Engineer: The target is a plasmid mobilization protein from Bacteroidota, or possibly one domain of it: MMEEISKSKAGGRPVKIDKLSKRVRVRMSEKDMIQCRKKAQQANLSLPEYIRVIVVKGKVSNIFSAEEQQHKIQLIGMANNLNQLTKEAHTYGLVSVEHDLKESLRNVREILDRYKL

The starting binder is: ESASLLIALGQQLQNVARELIKEKKKGNPKKVEKLKKKFIKVLIFFILLAIAIIADDEELIEELKEVYKEAEKEFEKSQ

Here is the predicted structure of the unmutated complex.
């Protein structure tokens, strides 16, 4: 519920509106602040509203999960293995297998890019 | 856990690809064709799960987990 400047005159409505009565101060780099403002603008939200929505409904970064960090390491190893197997498949004329391994490698790399948050 | 399943499928894909290359080196075309069929089965699950993870599609991820569990049972019986 954003600002409530105007008042309704017609009929009663439930007054149960969660008030935004608490404040948390967070320090951000200039770079991060610029990025946040850009994302809020793209979403047609004010910066405070954007931050609140992302924090309340967003997921915690993978940076905070030991299991996810271990999975990242395993995926890096998998990408290296897929790259080597792609080259071997090429060498032995397994053209369709080479193509499929390249696609698999691309997907692994795309997943790894998400861990850079 | 979707990441754990993707890693397991990727390991299977690597193992089948490794065996495929080995049998191609030996000149065993019947085994190569049999292994290509196994490779395609694992590949389909791996690629679909990877796409679902990239798209953050939790419903598809859960569906793929269930389908894979059933396929895994049939796969072991055909060993």
């Amino acid at each position: 519920m954003m600002e409530e400047i105007s008042k309704s005159k017609a009929g009663g409505r439930p007054v149960k509106i969660d008030k935004l009565s608490k404040r948390v101060r967070v320090r951000m780099s200039e770079k991060d602040m610029i990025q946040c403002r850009k994302k809020a603008q793209q979403a047609n939200l004010s910066l405070p509203e954007y931050i609140r929505v992302i924090v309340v409904k967003g997921k915690v970064s993978n940076i905070f999960s030991a299991e996810e960090q271990q999975h990242k390491i395993q995926l890096i190893g998998m990408a290296n293995n897929l790259n080597q197997l792609t080259k071997e498949a090429h060498t032995y004329g397994l053209v369709s297998v080479e193509h499929d391994l390249k696609e698999s490698l691309r997907n692994v790399r795309e997943i790894l890019d998400r861990y850079k948050l | 856990e979707s990441a754990s399943l993707l890693i397991a499928l990727g390991q299977q894909l690597q193992n089948v690809a490794r065996e495929l290359i080995k049998e191609k080196k030996k000149g065993n075309p019947k085994k190569v064709e049999k292994l290509k069929k196994k490779f395609i089965k694992v590949l389909i699950f791996f690629i679909l799960l990877a796409i679902a993870i990239i798209a953050d599609d939790e419903e598809l991820i859960e569906e793929l987990k269930e389908v894979y569990k059933e396929a895994e049972k049939e796969f072991e019986k055909s060993q």

Analyst: Every structure and binding outcome here is computed, and none is measured.

Engineer: The first mutant has alanine in place of the binder's Gly10, which grazes target Met78 from helix 1, and isoleucine in place of Leu60, a helix 3 residue with no lasting target contact. What would you expect?

Analyst: Expect much weaker binding, likely. No reliable pose emerges. Position 10 may lack room for even a methyl group, but the helix 3 edit could also be responsible.

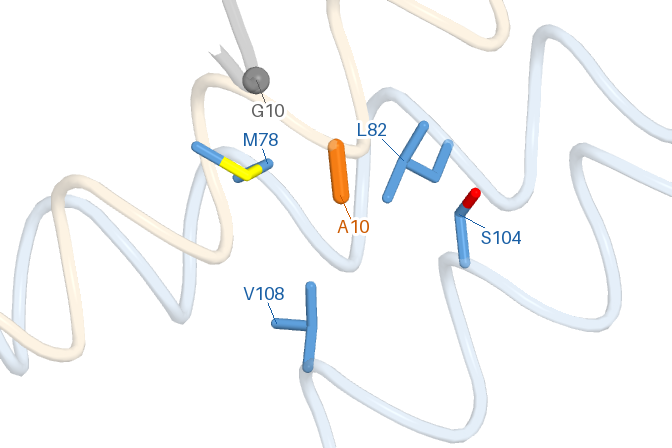
Alanine in place of Gly10, with the old residue gray, the new one orange, and target Met78, Leu82, Ser104 and Val108 blue. Throughout, dashed lines are the polar contacts of just the one model drawn; the text follows the consensus of the predictions, so the two can differ.

Engineer: In binder helix 2, Phe39 rests against target Val97, Asp100 and Leu101. Binder Ile54 meets target Asn107, Glu110 and Ile111, with a backbone hydrogen bond to Arg114. Should tryptophan in place of Phe39, with alanine in place of Ile54, be avoided?

Analyst: Yes, predicted binding drops sharply, and the binder's placement becomes uncertain. Tryptophan may crowd one patch while alanine underfills the other.

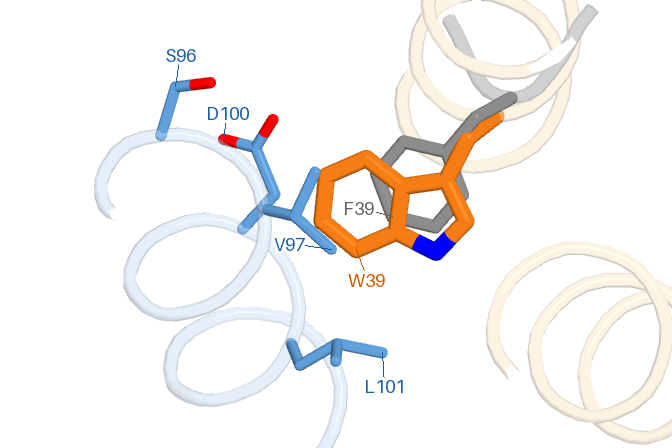
Tryptophan in place of Phe39, beside target Val97, Asp100 and Leu101.

Engineer: In helix 1, binder Ser4 hydrogen-bonds to target His71, and binder Leu20 touches target Val97. Is the binder worse with lysine in place of Ser4 and phenylalanine in place of Leu20?

Analyst: Yes, it is predicted to bind far worse, with no convincing pose. A lost hydrogen bond or an oversized ring could each explain that.

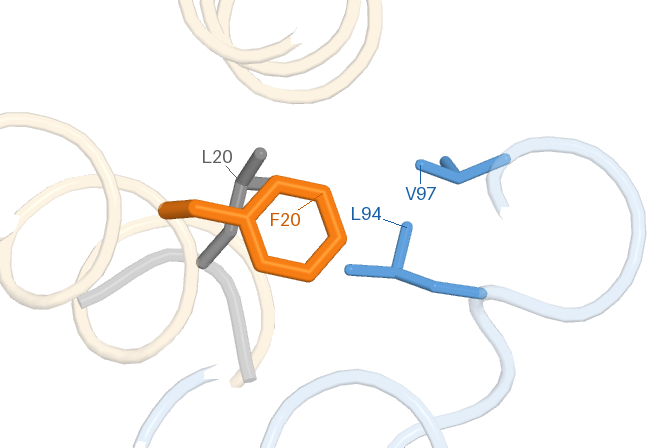
Phenylalanine in place of Leu20, near target Leu94 and Val97.

Engineer: Binder Phe46 lies against target Met78, Ser104 and Val108, along helix 2 from Phe39 and its patch around target Val97. Does aspartate in place of Phe39, with asparagine in place of Phe46, gain or lose affinity?

Analyst: It loses a great deal of predicted affinity, and no dependable complex forms. Replacing both rings with short polar groups probably strips out hydrophobic packing, and the aspartate may repel target Asp100.

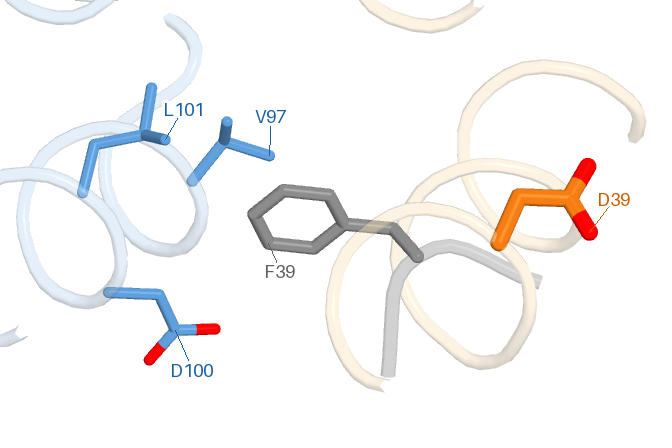
Aspartate in place of Phe39, with target Val97, Asp100 and Leu101.

Engineer: Binder Ala17, in helix 1, touches target Leu101. Is valine in place of Ala17 worth pursuing?

Analyst: No, modelled binding is far worse. Valine keeps no steady target contact, and binder Ile47 loses target Glu103. The branched side chain may fit poorly where the helices approach closely, and it favors a helix less than alanine does.

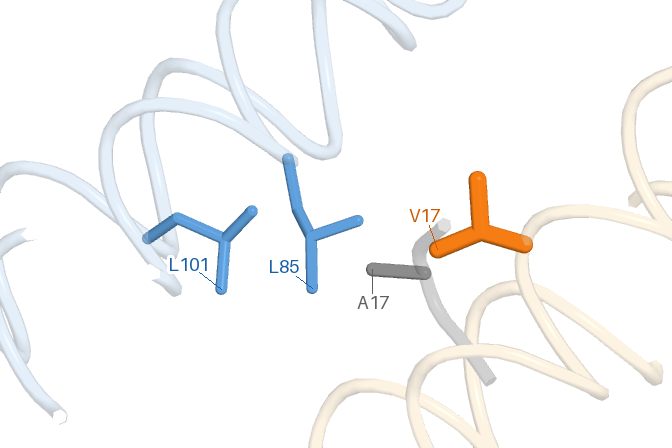
Valine in place of Ala17, near target Leu85 and Leu101.

Engineer: Binder Ile21 leans on target Glu88 and Tyr92 from helix 1, while binder Phe46 covers the target's Met78 patch. For tighter binding, is arginine in place of Ile21, with threonine in place of Phe46, worth synthesizing?

Analyst: No, it is expected to bind much worse, and its pose is unresolved. Both edits remove hydrophobic surface, a plausible cause, though their effects can't be separated.

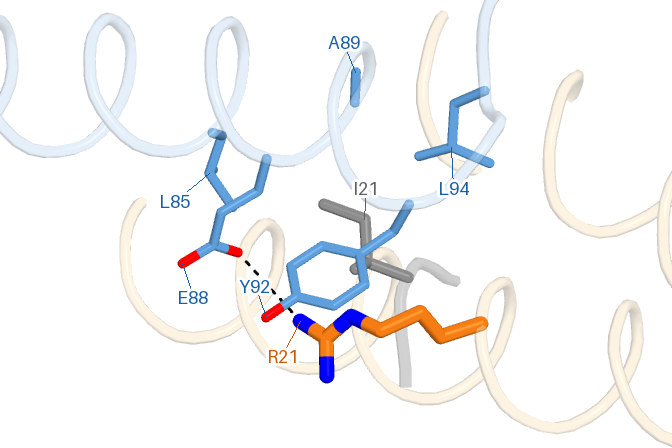
Arginine in place of Ile21, with target Leu85, Glu88 and Tyr92.

Engineer: Binder Leu6, in helix 1, brushes target Leu75, Met78 and Ile111. What would you expect from alanine in place of Leu6, plus tyrosine in place of Phe46, which shares that methionine?

Analyst: Expect far weaker binding, probably. The binder finds no trustworthy placement. Burying tyrosine's hydroxyl may be costly, or trimming the leucine may leave a cavity.

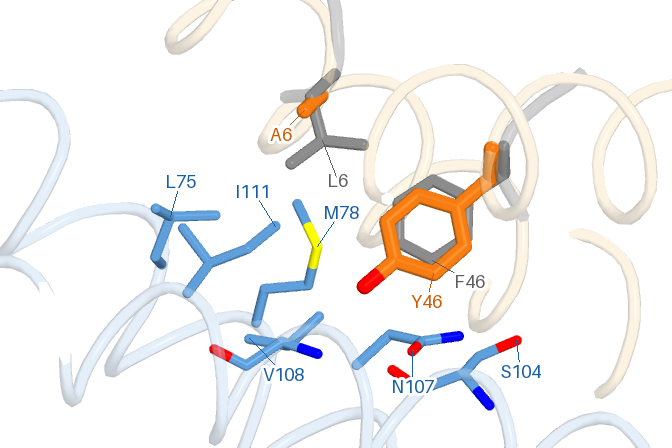
Tyrosine in place of Phe46 and alanine in place of Leu6, with target Leu75, Met78, Ser104, Val108 and Ile111.

Engineer: Binder Ile54 spans target Asn107, Glu110 and Ile111, and binder Glu58, in helix 3, just reaches target Lys59. Should glutamine in place of Ile54, with aspartate in place of Glu58, be avoided?

Analyst: Yes, computed binding drops. Glutamine hydrogen-bonds to target Asn107 and still meets Glu110 and Ile111, but the backbone bond to Arg114 disappears. The aspartate has no steady partner. The new polar bond may not repay what isoleucine provides.

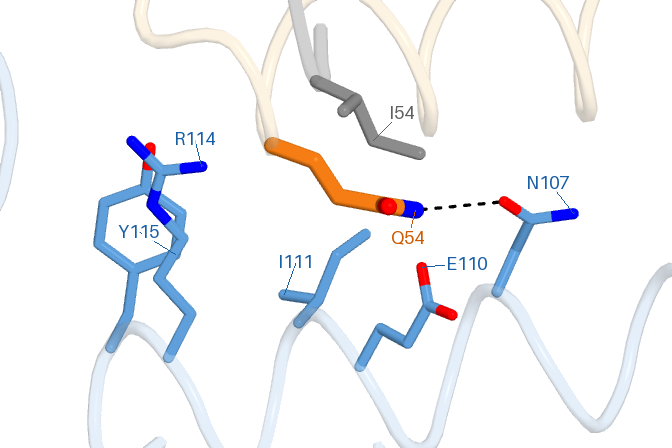
Glutamine in place of Ile54, beside target Asn107, Glu110, Ile111 and Arg114.

Engineer: Binder Ile47, in helix 2, sits against target Glu103 and Ser104. With glutamate in place of Ile47, is the binder worse than the parent sequence, still the starting design?

Analyst: No, it is predicted to bind better and becomes the parent sequence. Glutamate hydrogen-bonds to target Asn107 and to both the side chain and backbone of Ser104, although binder Ala50 loses Asn107. This polar patch may be a poor home for a hydrophobic group as large as isoleucine.

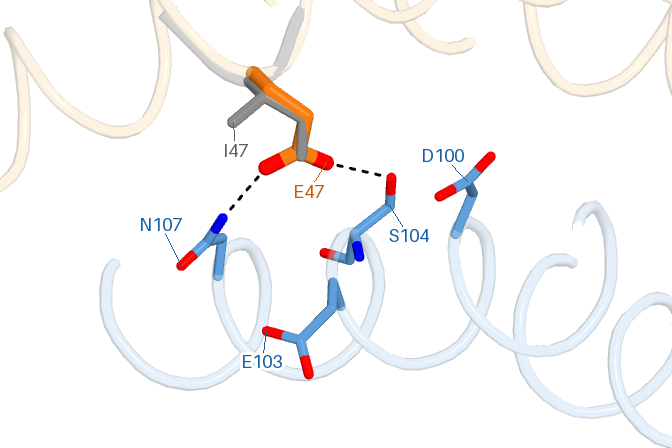
Glutamate in place of Ile47, with target Glu103, Ser104 and Asn107.

Engineer: Binder Leu20 now contacts target Leu94. Does phenylalanine in place of Leu20, alone, gain or lose affinity?

Analyst: It loses heavily in predicted affinity, leaving no credible pose. The ring is therefore damaging without any edit at position 4, perhaps because it is too broad and rigid for this site.

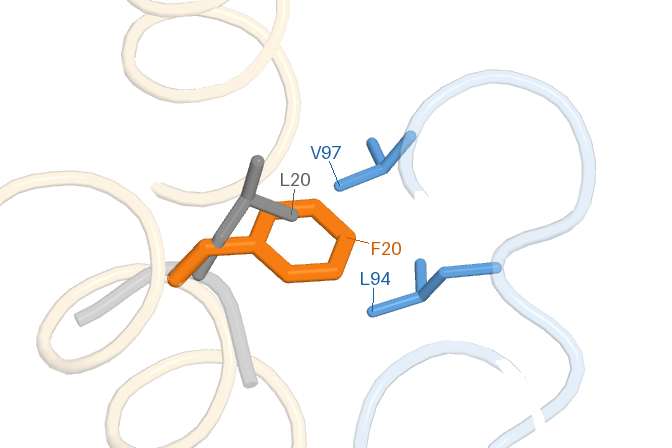
Phenylalanine in place of Leu20, beside target Leu94 and Val97.

Engineer: Glu1, at the binder's tip, has no stable target contact, and Leu43, in its helix 2, rests on target Asp100. Is serine in place of both Glu1 and Leu43 worth pursuing?

Analyst: Yes, modelled binding improves, and both edits join the parent sequence. Ser1 skims target Glu67 and His71, and Ser43 only brushes Asp100. Binder Ala17 gains target Leu85, and binder Ala50 regains target Asn107. Removing an acid near Glu67 or a greasy group beside Asp100 could help, but neither edit is isolated.

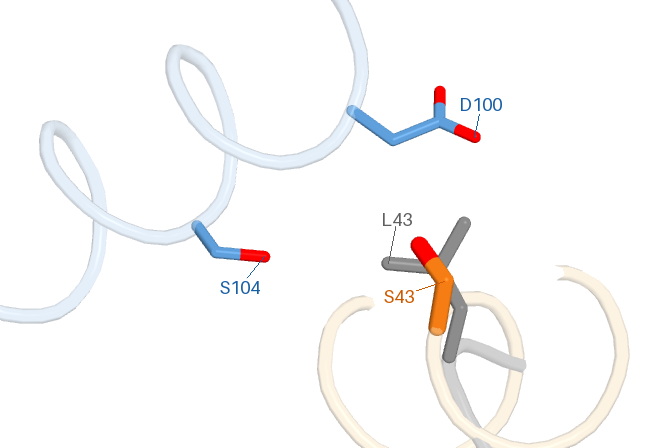
Serine in place of Leu43, near target Asp100 and Ser104.

Engineer: Binder Lys36, in helix 2, grazes target Leu94 and Val97, and binder Ile54 still covers target Asn107, Glu110 and Ile111. What would you expect from isoleucine in place of Lys36 and tyrosine in place of Ile54?

Analyst: Expect much weaker binding, likely. No clear pose remains. Tyrosine may be too large at position 54, though losing the lysine could matter too.

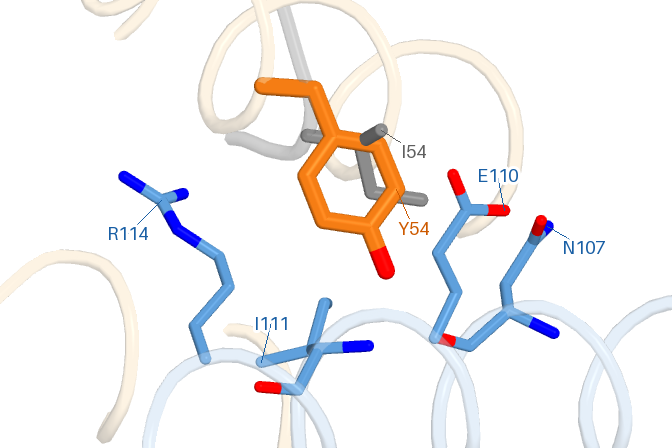
Tyrosine in place of Ile54, with target Asn107, Glu110, Ile111 and Arg114.

Engineer: Binder Lys25, in helix 1, lies against target Tyr92, and binder Phe39 against target Val97, Asp100 and Leu101. Should asparagine in place of Lys25, with leucine in place of Phe39, be avoided?

Analyst: Yes, predicted binding falls steeply. Asparagine keeps Tyr92, but leucine holds only Val97. Binder Lys36 gains that valine too, while binder Ala17 loses target Leu85 and binder Ile53 loses target Ile111 and Arg114. Leucine may be too small to replace the ring, though the asparagine could share the blame.

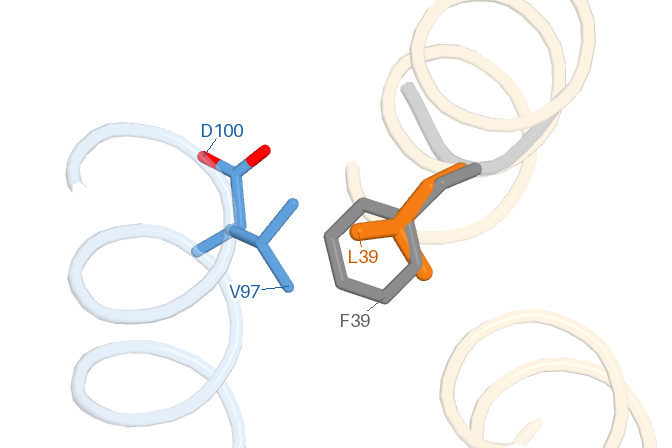
Leucine in place of Phe39, beside target Val97 and Asp100.

Engineer: Binder Gln14, midway along helix 1, nestles against target Asn81 and Leu85 and hydrogen-bonds to the former. Is the binder worse with histidine in place of Gln14?

Analyst: Yes, computed binding is far worse. Histidine touches both residues but loses the hydrogen bond, and binder Lys24 loses target Tyr92. The ring probably can't match the reach and geometry of glutamine's amide.

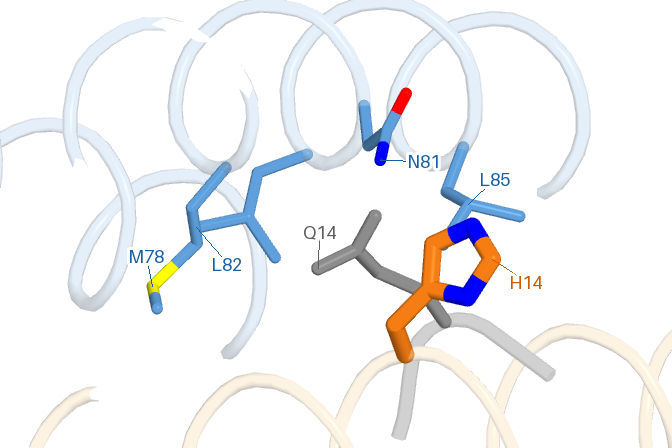
Histidine in place of Gln14, with target Met78, Asn81, Leu82 and Leu85.

Engineer: In the current parent sequence, binder Glu47 only brushes target Asn107. Does valine in place of Glu47 gain or lose affinity?

Analyst: Neither; predicted affinity is about the same, so glutamate stays. Valine settles against target Glu103. This suggests that glutamate's hydrogen bonds are dispensable here and that a compact nonpolar group can serve too.

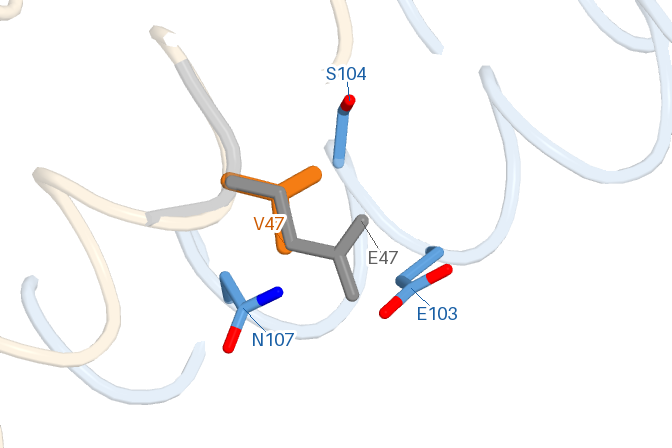
Valine in place of Glu47, near target Glu103, Ser104 and Asn107.

Engineer: Binder Leu20 now touches both target Leu94 and Val97. Is tyrosine in place of Leu20 worth pursuing?

Analyst: No, it is predicted to bind far worse. Tyrosine reaches target Val97, Asp100 and Leu101 and hydrogen-bonds to Asp100, but the pose shifts. Binder Ile21 gains target Ala89, and binder Lys25 forms a salt bridge with target Glu88. Meanwhile, binder Ile21 and Lys24 lose target Tyr92, and binder Ala17 loses target Leu85. A ring here seems to displace helix 1, at a cost the new contacts don't cover.

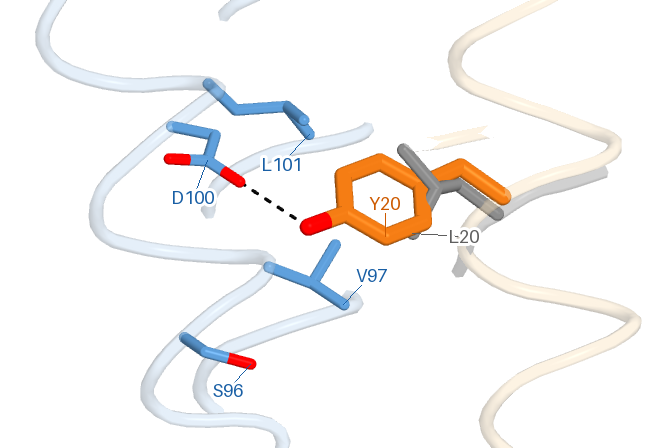
Tyrosine in place of Leu20, with target Val97, Asp100 and Leu101.

Engineer: Binder Ile53, late in helix 2, meets target Ile111 and makes a backbone hydrogen bond to target Arg114. Is valine in place of Ile53 worth synthesizing for tighter binding?

Analyst: Probably not; modelled binding looks unchanged, and isoleucine stays. Valine keeps both interactions, although binder Leu20 loses target Val97. The extra carbon apparently adds little.

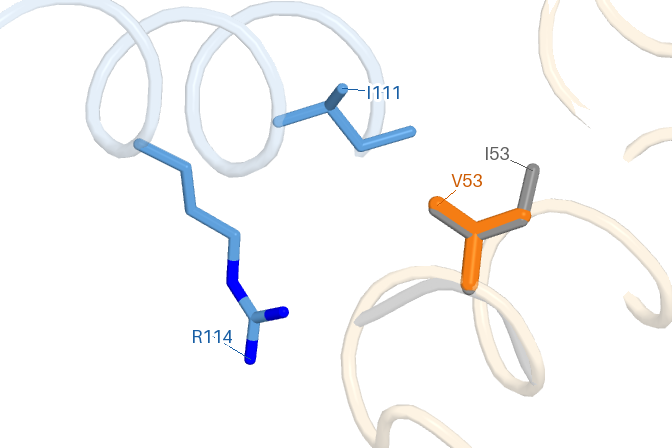
Valine in place of Ile53, beside target Ile111 and Arg114.

Engineer: Binder Ala3, early in helix 1, touches target His71, while binder Leu35, in helix 2, has no regular target contact. What would you expect from methionine in place of Ala3 and alanine in place of Leu35?

Analyst: Expect stronger binding, probably, so both edits are kept. Methionine retains His71 and reaches target Ile111. Ala35 stays off the interface, and binder Ala17 loses target Leu101. A flexible hydrophobic side chain bridging two target helices could explain the gain, although the alanine may contribute.

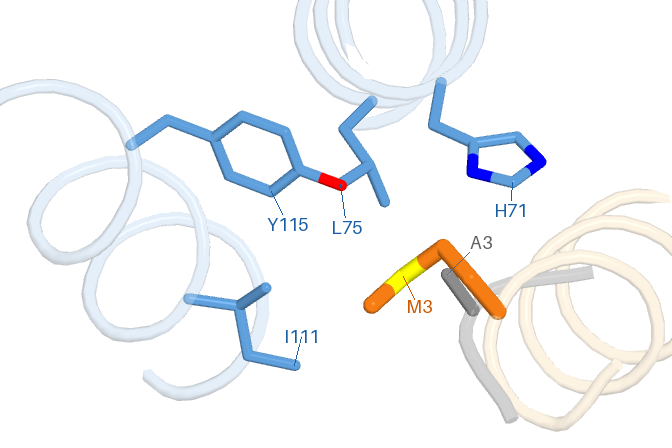
Methionine in place of Ala3, with target His71, Leu75, Ile111 and Tyr115.

Engineer: Which design is best overall?

Analyst: That last mutant, carrying Ser1, Met3, Ala35, Ser43 and Glu47. It has a confidently modelled interface and is predicted to bind far better than the start. Its sequence is: SSMSLLIALGQQLQNVARELIKEKKKGNPKKVEKAKKKFIKVSIFFELLAIAIIADDEELIEELKEVYKEAEKEFEKSQ

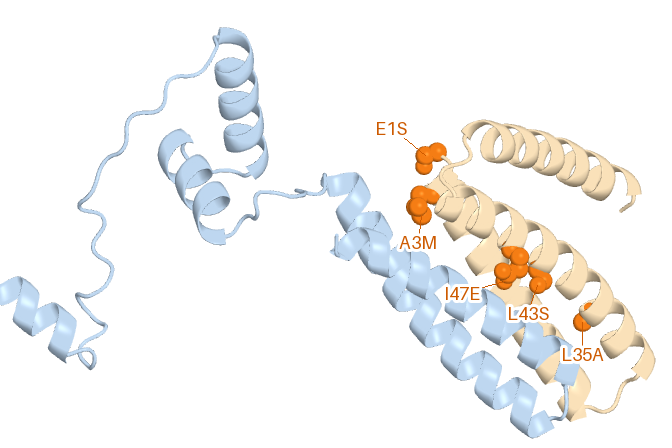
The final complex, with the target pale blue, the binder pale orange and the side chains that differ from the start as orange spheres.

Engineer: What does this target want from a binder?

Analyst: The predictions favor two helices with closely fitted side chains. On binder helix 1, Met3 and Ile7 cover the region around target His71, the Gln14 amide bonds to target Asn81, and aliphatic Leu20 and Ile21 meet target Val97 and Tyr92. On helix 2, they favor keeping phenylalanines at 39 and 46, against target Leu101 and Met78 respectively, and isoleucine at 54, against target Ile111. Binder position 47 accepts glutamate or valine, 53 accepts isoleucine or valine, and 43 can be small and polar.

The clearest things to avoid in the binder are aromatic rings at 20, valine at 17 and histidine at 14, each predicted to hurt badly alone. Replacing Gly10, Ile21, Phe39, Phe46 or Ile54 also looks risky, though that evidence comes only from paired edits.